The target is the pilus assembly protein PilZ from Pseudomonadota.

Target sequence: MLNHDEKRDYIRMDVDCDITYKLADSSEVSTGKCTTLSGAGVSFIADRPFDIGLAMEVSIMPKTQITPPMTAFIEVVRSVKQGDGSYEIAASIKSIKGN

Starting binder sequence: SNKELEKMRKELKEYLLKILKKMGLQPGKDSKVPIGKDKVVTLSKEQAREAIVALSVLMEKAIENGKSKEEVKQELDNLAQRIKDNIKKLQ

Folding the sequences together gives this model.
Amino acid sequence: MLNHDEKRDYIRMDVDCDITYKLADSSEVSTGKCTTLSGAGVSFIADRPFDIGLAMEVSIMPKTQITPPMTAFIEVVRSVKQGDGSYEIAASIKSIKGN
Amino acid sequence: SNKELEKMRKELKEYLLKILKKMGLQPGKDSKVPIGKDKVVTLSKEQAREAIVALSVLMEKAIENGKSKEEVKQELDNLAQRIKDNIKKLQ
Repeated sequence: MLNHDEKRDYIRMDVDCDITYKLADSSEVSTGKCTTLSGAGVSFIADRPFDIGLAMEVSIMPKTQITPPMTAFIEVVRSVKQGDGSYEIAASIKSIKGN
Repeated sequence: SNKELEKMRKELKEYLLKILKKMGLQPGKDSKVPIGKDKVVTLSKEQAREAIVALSVLMEKAIENGKSKEEVKQELDNLAQRIKDNIKKLQ
């Protein structure tokens, strides 16, 4: 879609930006590093795993100063332990909070 | 119906492409974004790609959540304007 063909629905973009995340029923906010973003979903690095199906609210903080933060409601699809002990969380985007 | 949804999605993709063209946003190379009567700001590939992805994600999720064509166009216009306003702040 974005990189040159605009023929593919699932082109993801590798990003390197901050993300905040919280469980839907909690006010405790954590920070992590967003690694991919697409219409299908988001992935980010966290310090712990989350069960499949958990609902979370995230705020994606773009690296550049021209794109405003994006707040999304997501559902965890998987948590994968990394070699350094962190976790890559993959999640589907269910909706974008109030534009 | 499925045909009506496909038609709407195609029309909205075309609308997004028009927004990107009007803003001067392009993937793969620097973008030259008009921000005023005689002013243009050059954006890096990274800046442009980030903005394009944000607009694309917004469009796709608004469609999936059942918003009308007019509602999606308005959301795209609003985000595009916020991006343009932020580009002006780089001056």

All structures and binding effects here are computed estimates, which only experiments could confirm.

## Mutant 1

What does E46Q+S56P+L58Y+N65L do to the starting binder?

Result: It is predicted to impair binding, and no reliable pose emerges. In the parent sequence, these positions lie on helix 2, where E46 forms a salt bridge with target K63, L58 touches target N99, and N65 hydrogen-bonds to the target's K94 backbone. Losing polar contacts or putting proline in a helix could each be responsible.

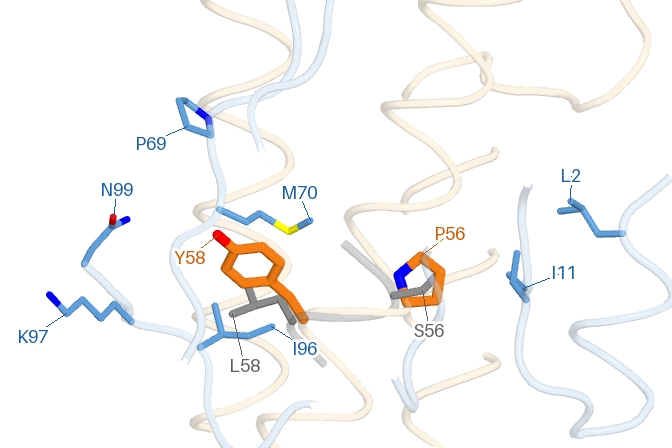
Binder swaps L58Y and S56P near target I11, M70 and N99, with old side chains gray, new ones orange and target residues blue. Throughout, dashed lines are the polar contacts of just the one model drawn; some don't hold up in repeat predictions, and the text doesn't count them.

## Mutant 2

How does the binder fare with A51M+N86E?

Result: The pair is predicted to impair binding severely, leaving the binder's placement uncertain. The parent's N86, on helix 3, rests against target I66 and hydrogen-bonds to its backbone, while A51 on helix 2 grazes the same loop. Glutamate lacks asparagine's hydrogen-bond donor, and methionine may crowd the loop.

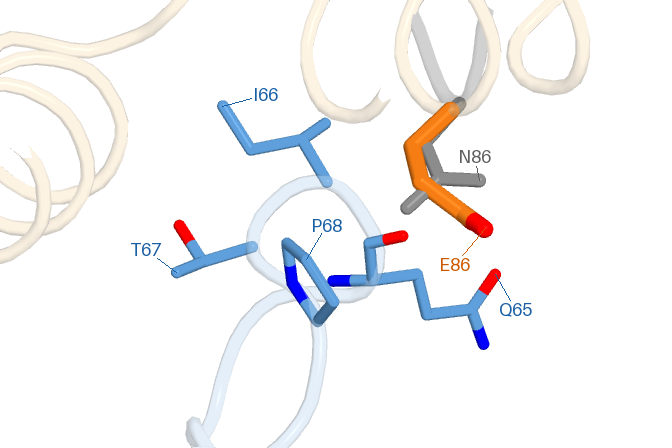
N86E, laid onto the parent's pose, beside target Q65, I66, T67 and P68.

## Mutant 3

What follows from L58I+I83Y?

Result: Predicted binding is essentially unchanged, so the parent sequence stays. Binder position 58 trades target N99 for M70. On helix 3, the larger Y83 reaches target I66 and T67, but binder L79 and R82 leave target P68. The gains and losses may cancel.

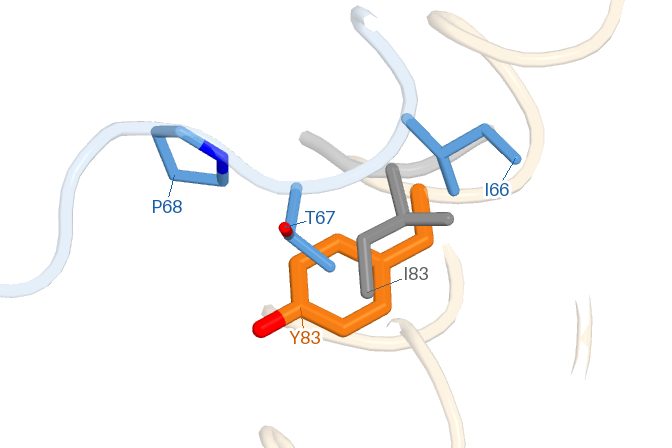
I83Y beside target I66, T67 and P68.

## Mutant 4

What is the effect of V53I+V57N, both on helix 2?

Result: These swaps are predicted to impair binding. Both parent valines touch target L37, and neither replacement does. Binder I53 keeps target M13 and adds I11, while binder N57 gives up target S38 and M70, touches G39 and hydrogen-bonds to the I11 backbone. That polar bond may be poor compensation for hydrophobic packing.

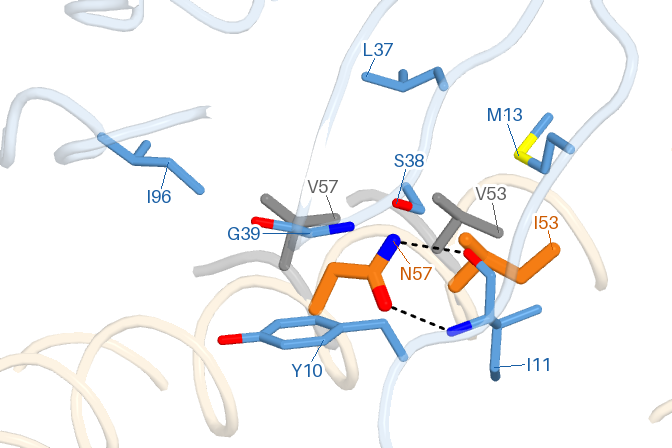
V57N and V53I among target I11, M13, L37 and G39.

## Mutant 5

How does K61F+I83R compare with the parent sequence?

Result: It is predicted to impair binding, and the binder shifts position. On helix 2, K61 hydrogen-bonds to the target backbone at G39 and I93. Phenylalanine still lies against target I93 and I96 but cannot make those bonds. Binder R83 meets target P68 as binder L79 and R82 lose it, so either swap could contribute.

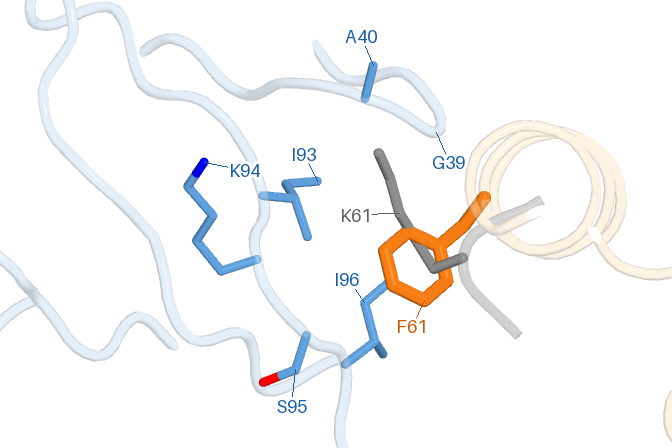
K61F near target G39, I93, K94 and I96.

## Mutant 6

What happens with L17D+E50R?

Result: This mutant is predicted to impair binding greatly and yields no trustworthy pose. The parent's E50, on helix 2, hydrogen-bonds to the target loop at K63, T64 and T67, a site that may not suit a long, positive arginine. Binder L17 has no steady target contact, but a charge there could disturb the packing of helix 1.

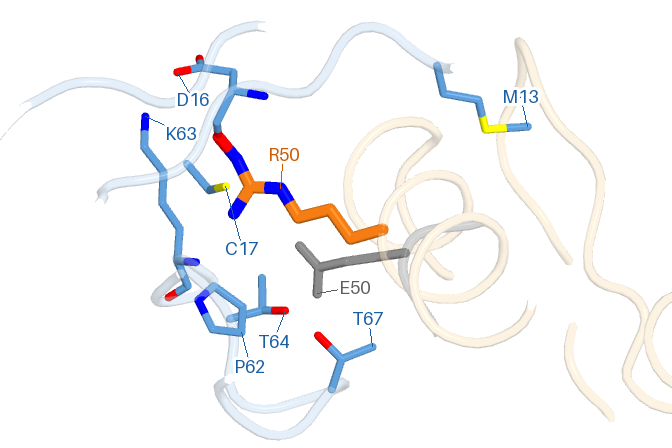
E50R beside target P62, K63, T64 and T67.

## Mutant 7

What does E60D+E75A do?

Result: It is predicted to improve binding and becomes the parent sequence. On helix 2, E60 has no lasting target partner, whereas the shorter D60 settles against target Y10. Binder S56 also gains target I11. Position 75 on helix 3 only brushes target N99 before and after. The contacts point toward E60D, though neither swap is tested alone.

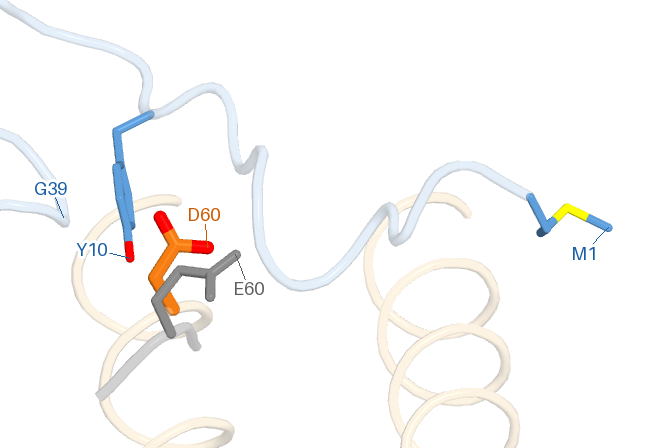
E60D near target Y10 and G39.

## Mutant 8

How does the new parent respond to V53I+L90M?

Result: The swaps are predicted to impair binding. Binder I53 keeps target M13 and L37 and adds I11, and M90 on helix 3 touches target I66 as leucine does. The contacts do not explain the decline.

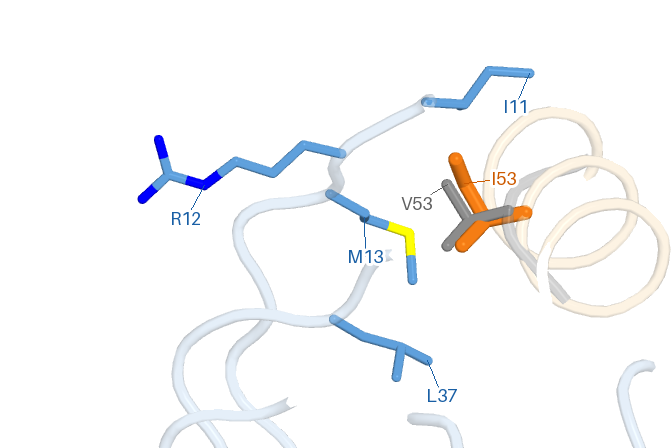
V53I beside target I11, M13 and L37.

## Mutant 9

What comes of E50V+V57F?

Result: Together they are predicted to impair binding sharply, and the complex cannot be modelled reliably. Valine cannot reproduce the hydrogen bonds from binder E50 to the target loop. Phenylalanine may also be too bulky for the space that binder V57 occupies against target L37, S38 and M70.

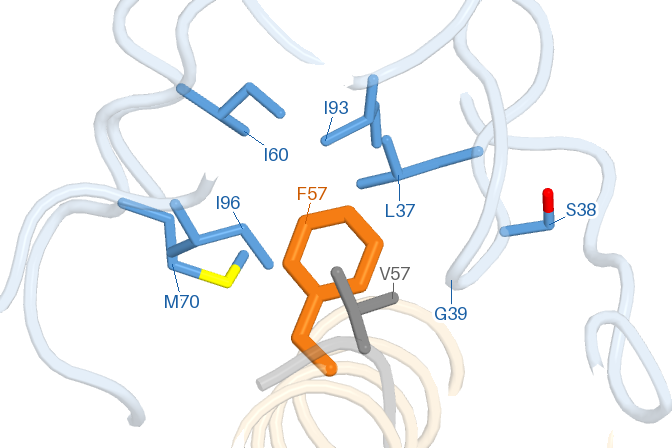
V57F among target L37, S38, M70 and I96.

## Mutant 10

What about E50D+V53M?

Result: This pair is predicted to impair binding strongly, with no dependable pose to inspect. Aspartate keeps the charge of binder E50 but has less reach toward the target loop, while methionine lengthens the side chain facing target M13 and L37. This mutant alone cannot separate the two effects.

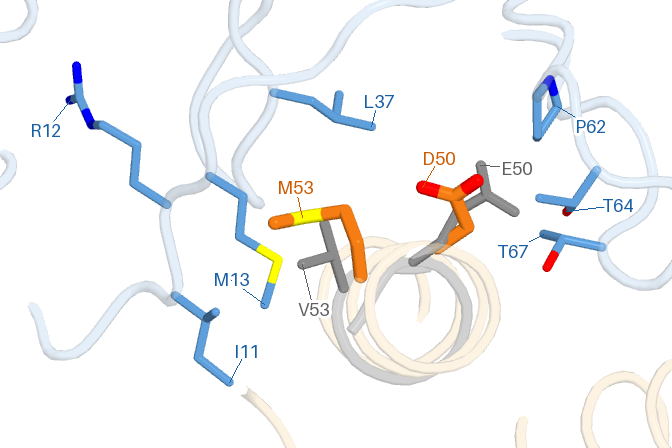
E50D and V53M near target M13, L37, P62 and T64.

## Mutant 11

What does the charge reversal R82E on helix 3 do?

Result: It is predicted to improve binding and is carried forward. Both arginine and glutamate lie against target P68, so the contacts offer no explanation. A more favorable charge balance, within the binder or with the target, is one possibility.

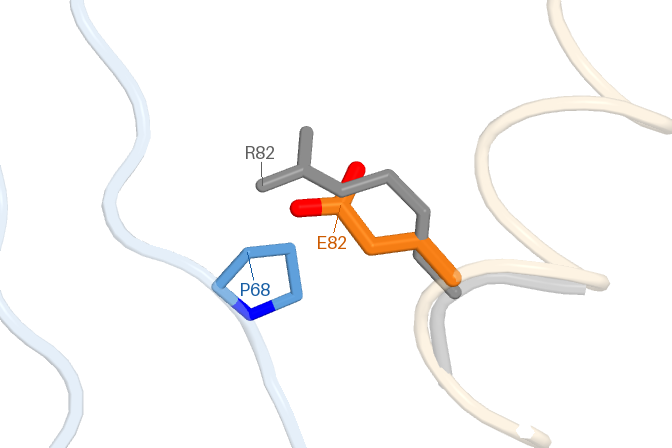
R82E beside target P68.

## Mutant 12

How does L58V fare alone?

Result: It is predicted to leave binding about the same and is not kept. Binder L58 rests on target I96 and N99, while the smaller valine only skims M70 and N99. Binder V57 picks up target I96, which may offset the loss.

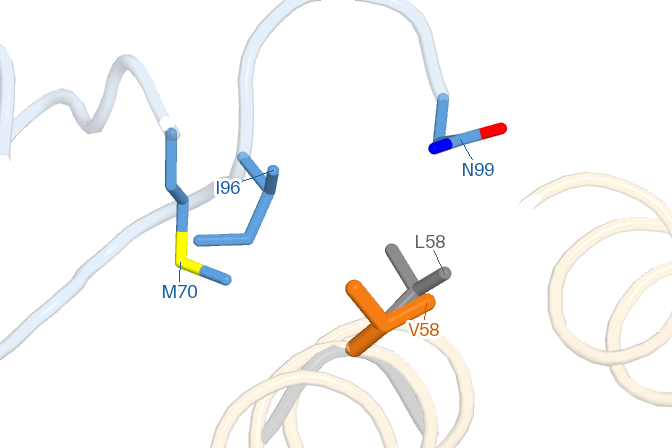
L58V near target M70, I96 and N99.

## Mutant 13

What is the effect of V57M alone?

Result: The swap is predicted to impair binding severely. Methionine retains the valine's contacts with target L37, S38 and M70 and adds G39 and I96. Touching more residues need not mean fitting better: this site probably prefers a compact side chain to a long, flexible one.

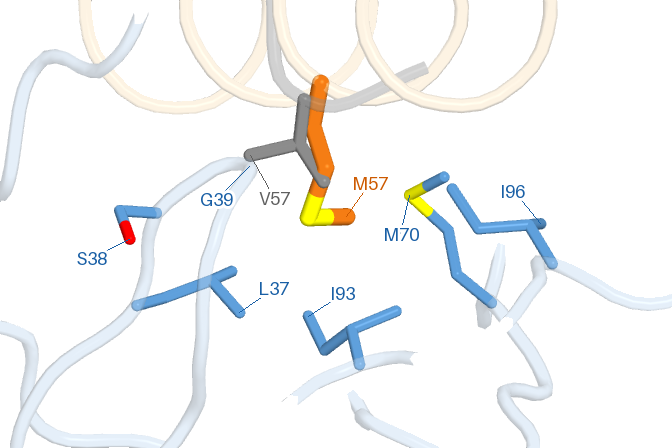
V57M among target L37, S38, G39, M70 and I96.

## Mutant 14

What happens with L17K+Q47E+E50D+I63V?

Result: The combination is predicted to improve binding and becomes the parent sequence. Binder D50 keeps target P62 but loses glutamate's hydrogen bonds to K63 and T64. Binder E47 still touches target T64 and I66, and binder positions 17 and 63 make no steady target contact. Elsewhere, binder R49 gains target V15, binder I52 gains target M13, and binder N86 bonds to the target's Q65 backbone.

These gains may outweigh the lost bonds, but no single swap can be credited. Since D50 is tolerated here, V53M becomes the likelier problem in mutant 10.

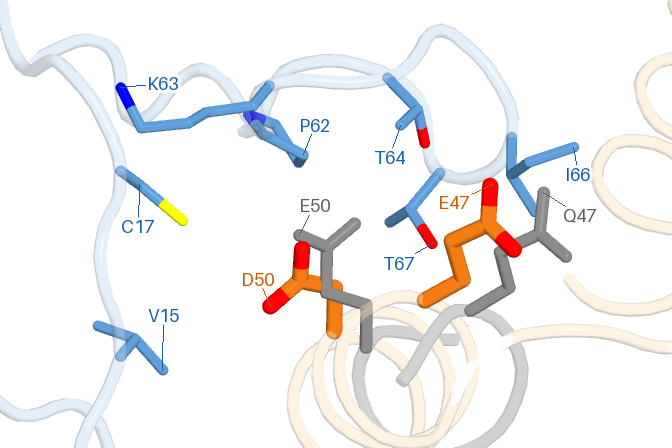
E50D and Q47E near target P62, K63, T64 and I66.

## Mutant 15

How does L58V+E64D, on helix 2, compare with this parent?

Result: It is predicted to improve binding, and both swaps are kept. Binder D64 preserves glutamate's hydrogen bond to target Y10, while binder V58 loosens from target N99 and binder L90 loses target Q65. L58V is neutral in an earlier parent, which hints that E64D matters, perhaps by making the same bond with a less flexible side chain.

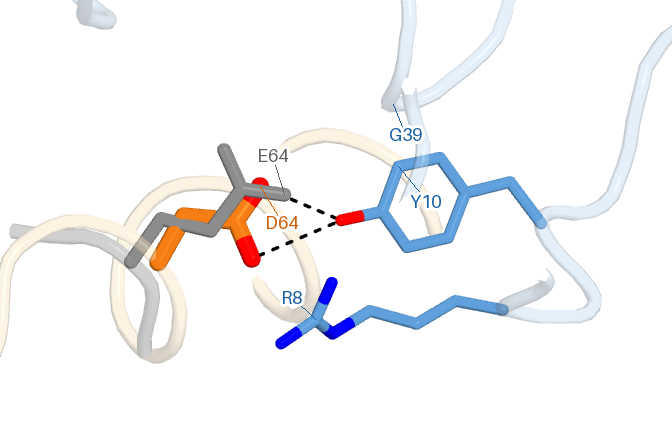
E64D near target R8, Y10 and G39.

## Mutant 16

What does I52E on helix 2 do?

Result: This single swap is predicted to impair binding greatly. Isoleucine lies against target M13, whereas glutamate touches I11 instead. Binder R49 also loses target V15, and binder N86 loses its bond to target Q65. A carboxylate probably suits this hydrophobic patch poorly.

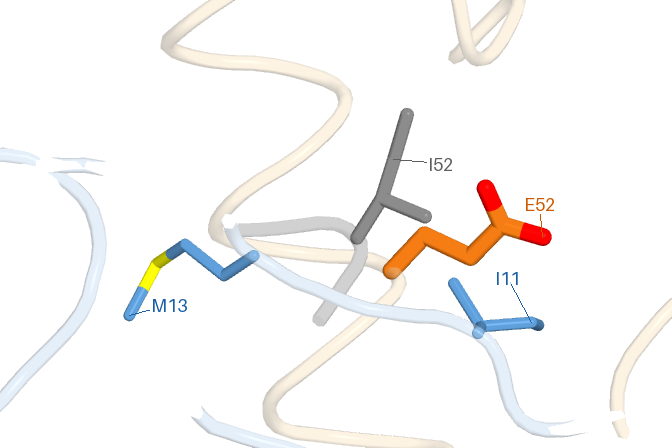
I52E beside target I11 and M13.

## Mutant 17

What follows from L43Q+I52L?

Result: The pair is predicted to impair binding heavily. Binder position 43, on strand 2, loses target I66, and position 52 loses target M13. Contacts with target V15 and the Q65 backbone disappear too, despite gains that include a bond from binder D50 to target T64. Isoleucine's shape may matter, but the polar Q43 could equally be responsible.

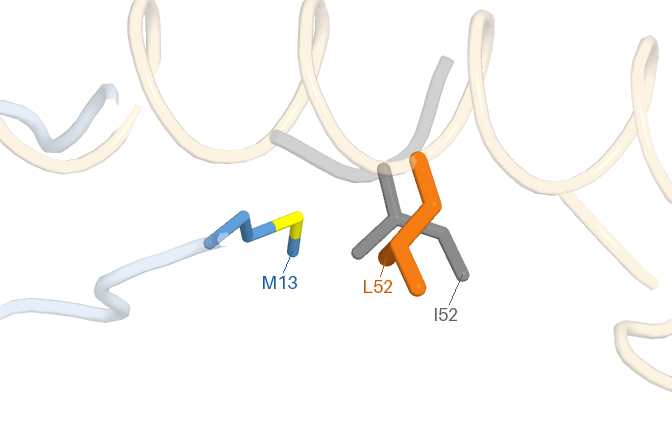
I52L beside target M13.

## Mutant 18

How does the binder fare with R49P+D50E+D64A+I83L?

Result: These swaps are predicted to impair binding sharply. Binder P49 keeps target M13 but loses V15 and the hydrogen bond to the D14 backbone, and it may distort helix 2. Binder A64 cannot bond to target Y10. Binder E50 regains bonds to target K63 and T64, and binder L83 meets target I66 and T67, apparently without making up the difference.

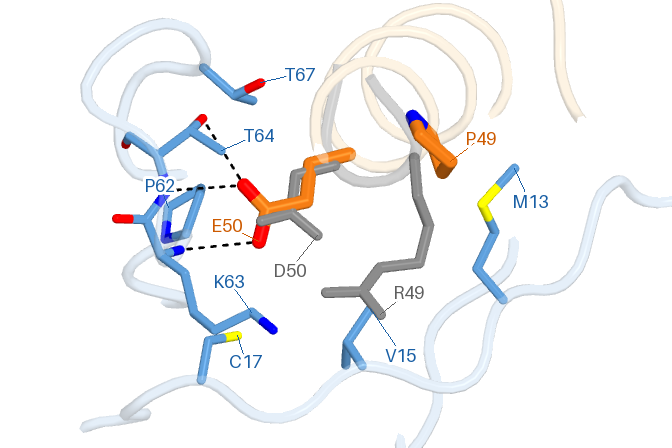
D50E and R49P near target M13, V15, P62, K63 and T64.

## Mutant 19

What is the effect of R9V+E47D+R49Y+N65D?

Result: The set is predicted to impair binding strongly, so the parent sequence stays. On helix 1, V9 removes a positive charge near target R8. However, binder D47 loses target I66, and binder Y49 loses target M13 and V15 while still bonding to D14. Binder D65 drops the bond to the target's K94 backbone, plausibly for lack of a donor. New contacts, including a salt bridge from binder D60 to target R8, do not appear to compensate.

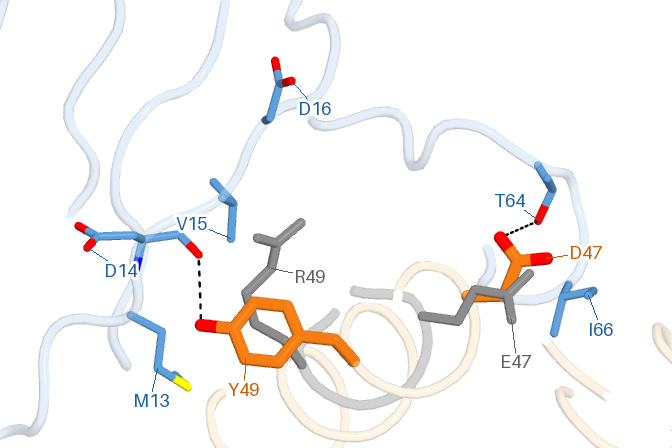
E47D and R49Y near target M13, D14, V15, T64 and I66.

## What the target wants

The best design is mutant 15, which is predicted to bind far better than the start. It carries L17K+Q47E+E50D+L58V+E60D+I63V+E64D+E75A+R82E.

Final binder sequence: SNKELEKMRKELKEYLKKILKKMGLQPGKDSKVPIGKDKVVTLSKEEARDAIVALSVVMDKAVDNGKSKEEVKQALDNLAQEIKDNIKKLQ

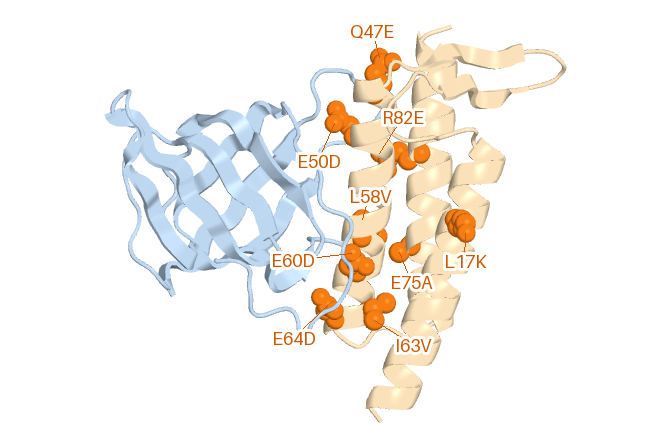
The whole final complex, with the target pale blue, the binder pale orange and side chains that differ from the start as orange spheres.

The predictions favor compact, branched hydrophobic residues at the center of binder helix 2: I52 against target M13, V53 against M13 and L37, and V57 against L37, S38, M70 and I96. A second hydrophobic group, binder L43, I87 and L90, gathers around target I66.

Around these, the favored designs keep side chains that can donate hydrogen bonds to the target backbone: binder R49 to target D14, K61 to G39 and I93, N65 to K94, and N86 to Q65 and I66. They also carry acidic residues, with binder D60 and D64 at target Y10, and binder E47, D50 and E82 along the target loop from P62 to P68. Of these acids, only E82 shows its predicted benefit in isolation. Binder position 58 tolerates leucine, isoleucine or valine.

The predictions argue most directly against a long side chain at binder position 57 and a negative charge at 52. Combined swaps also caution against enlarging V53, putting proline in helix 2, making L43 polar, replacing the acid at 50 with arginine or valine, and removing the donors that hold the target backbone.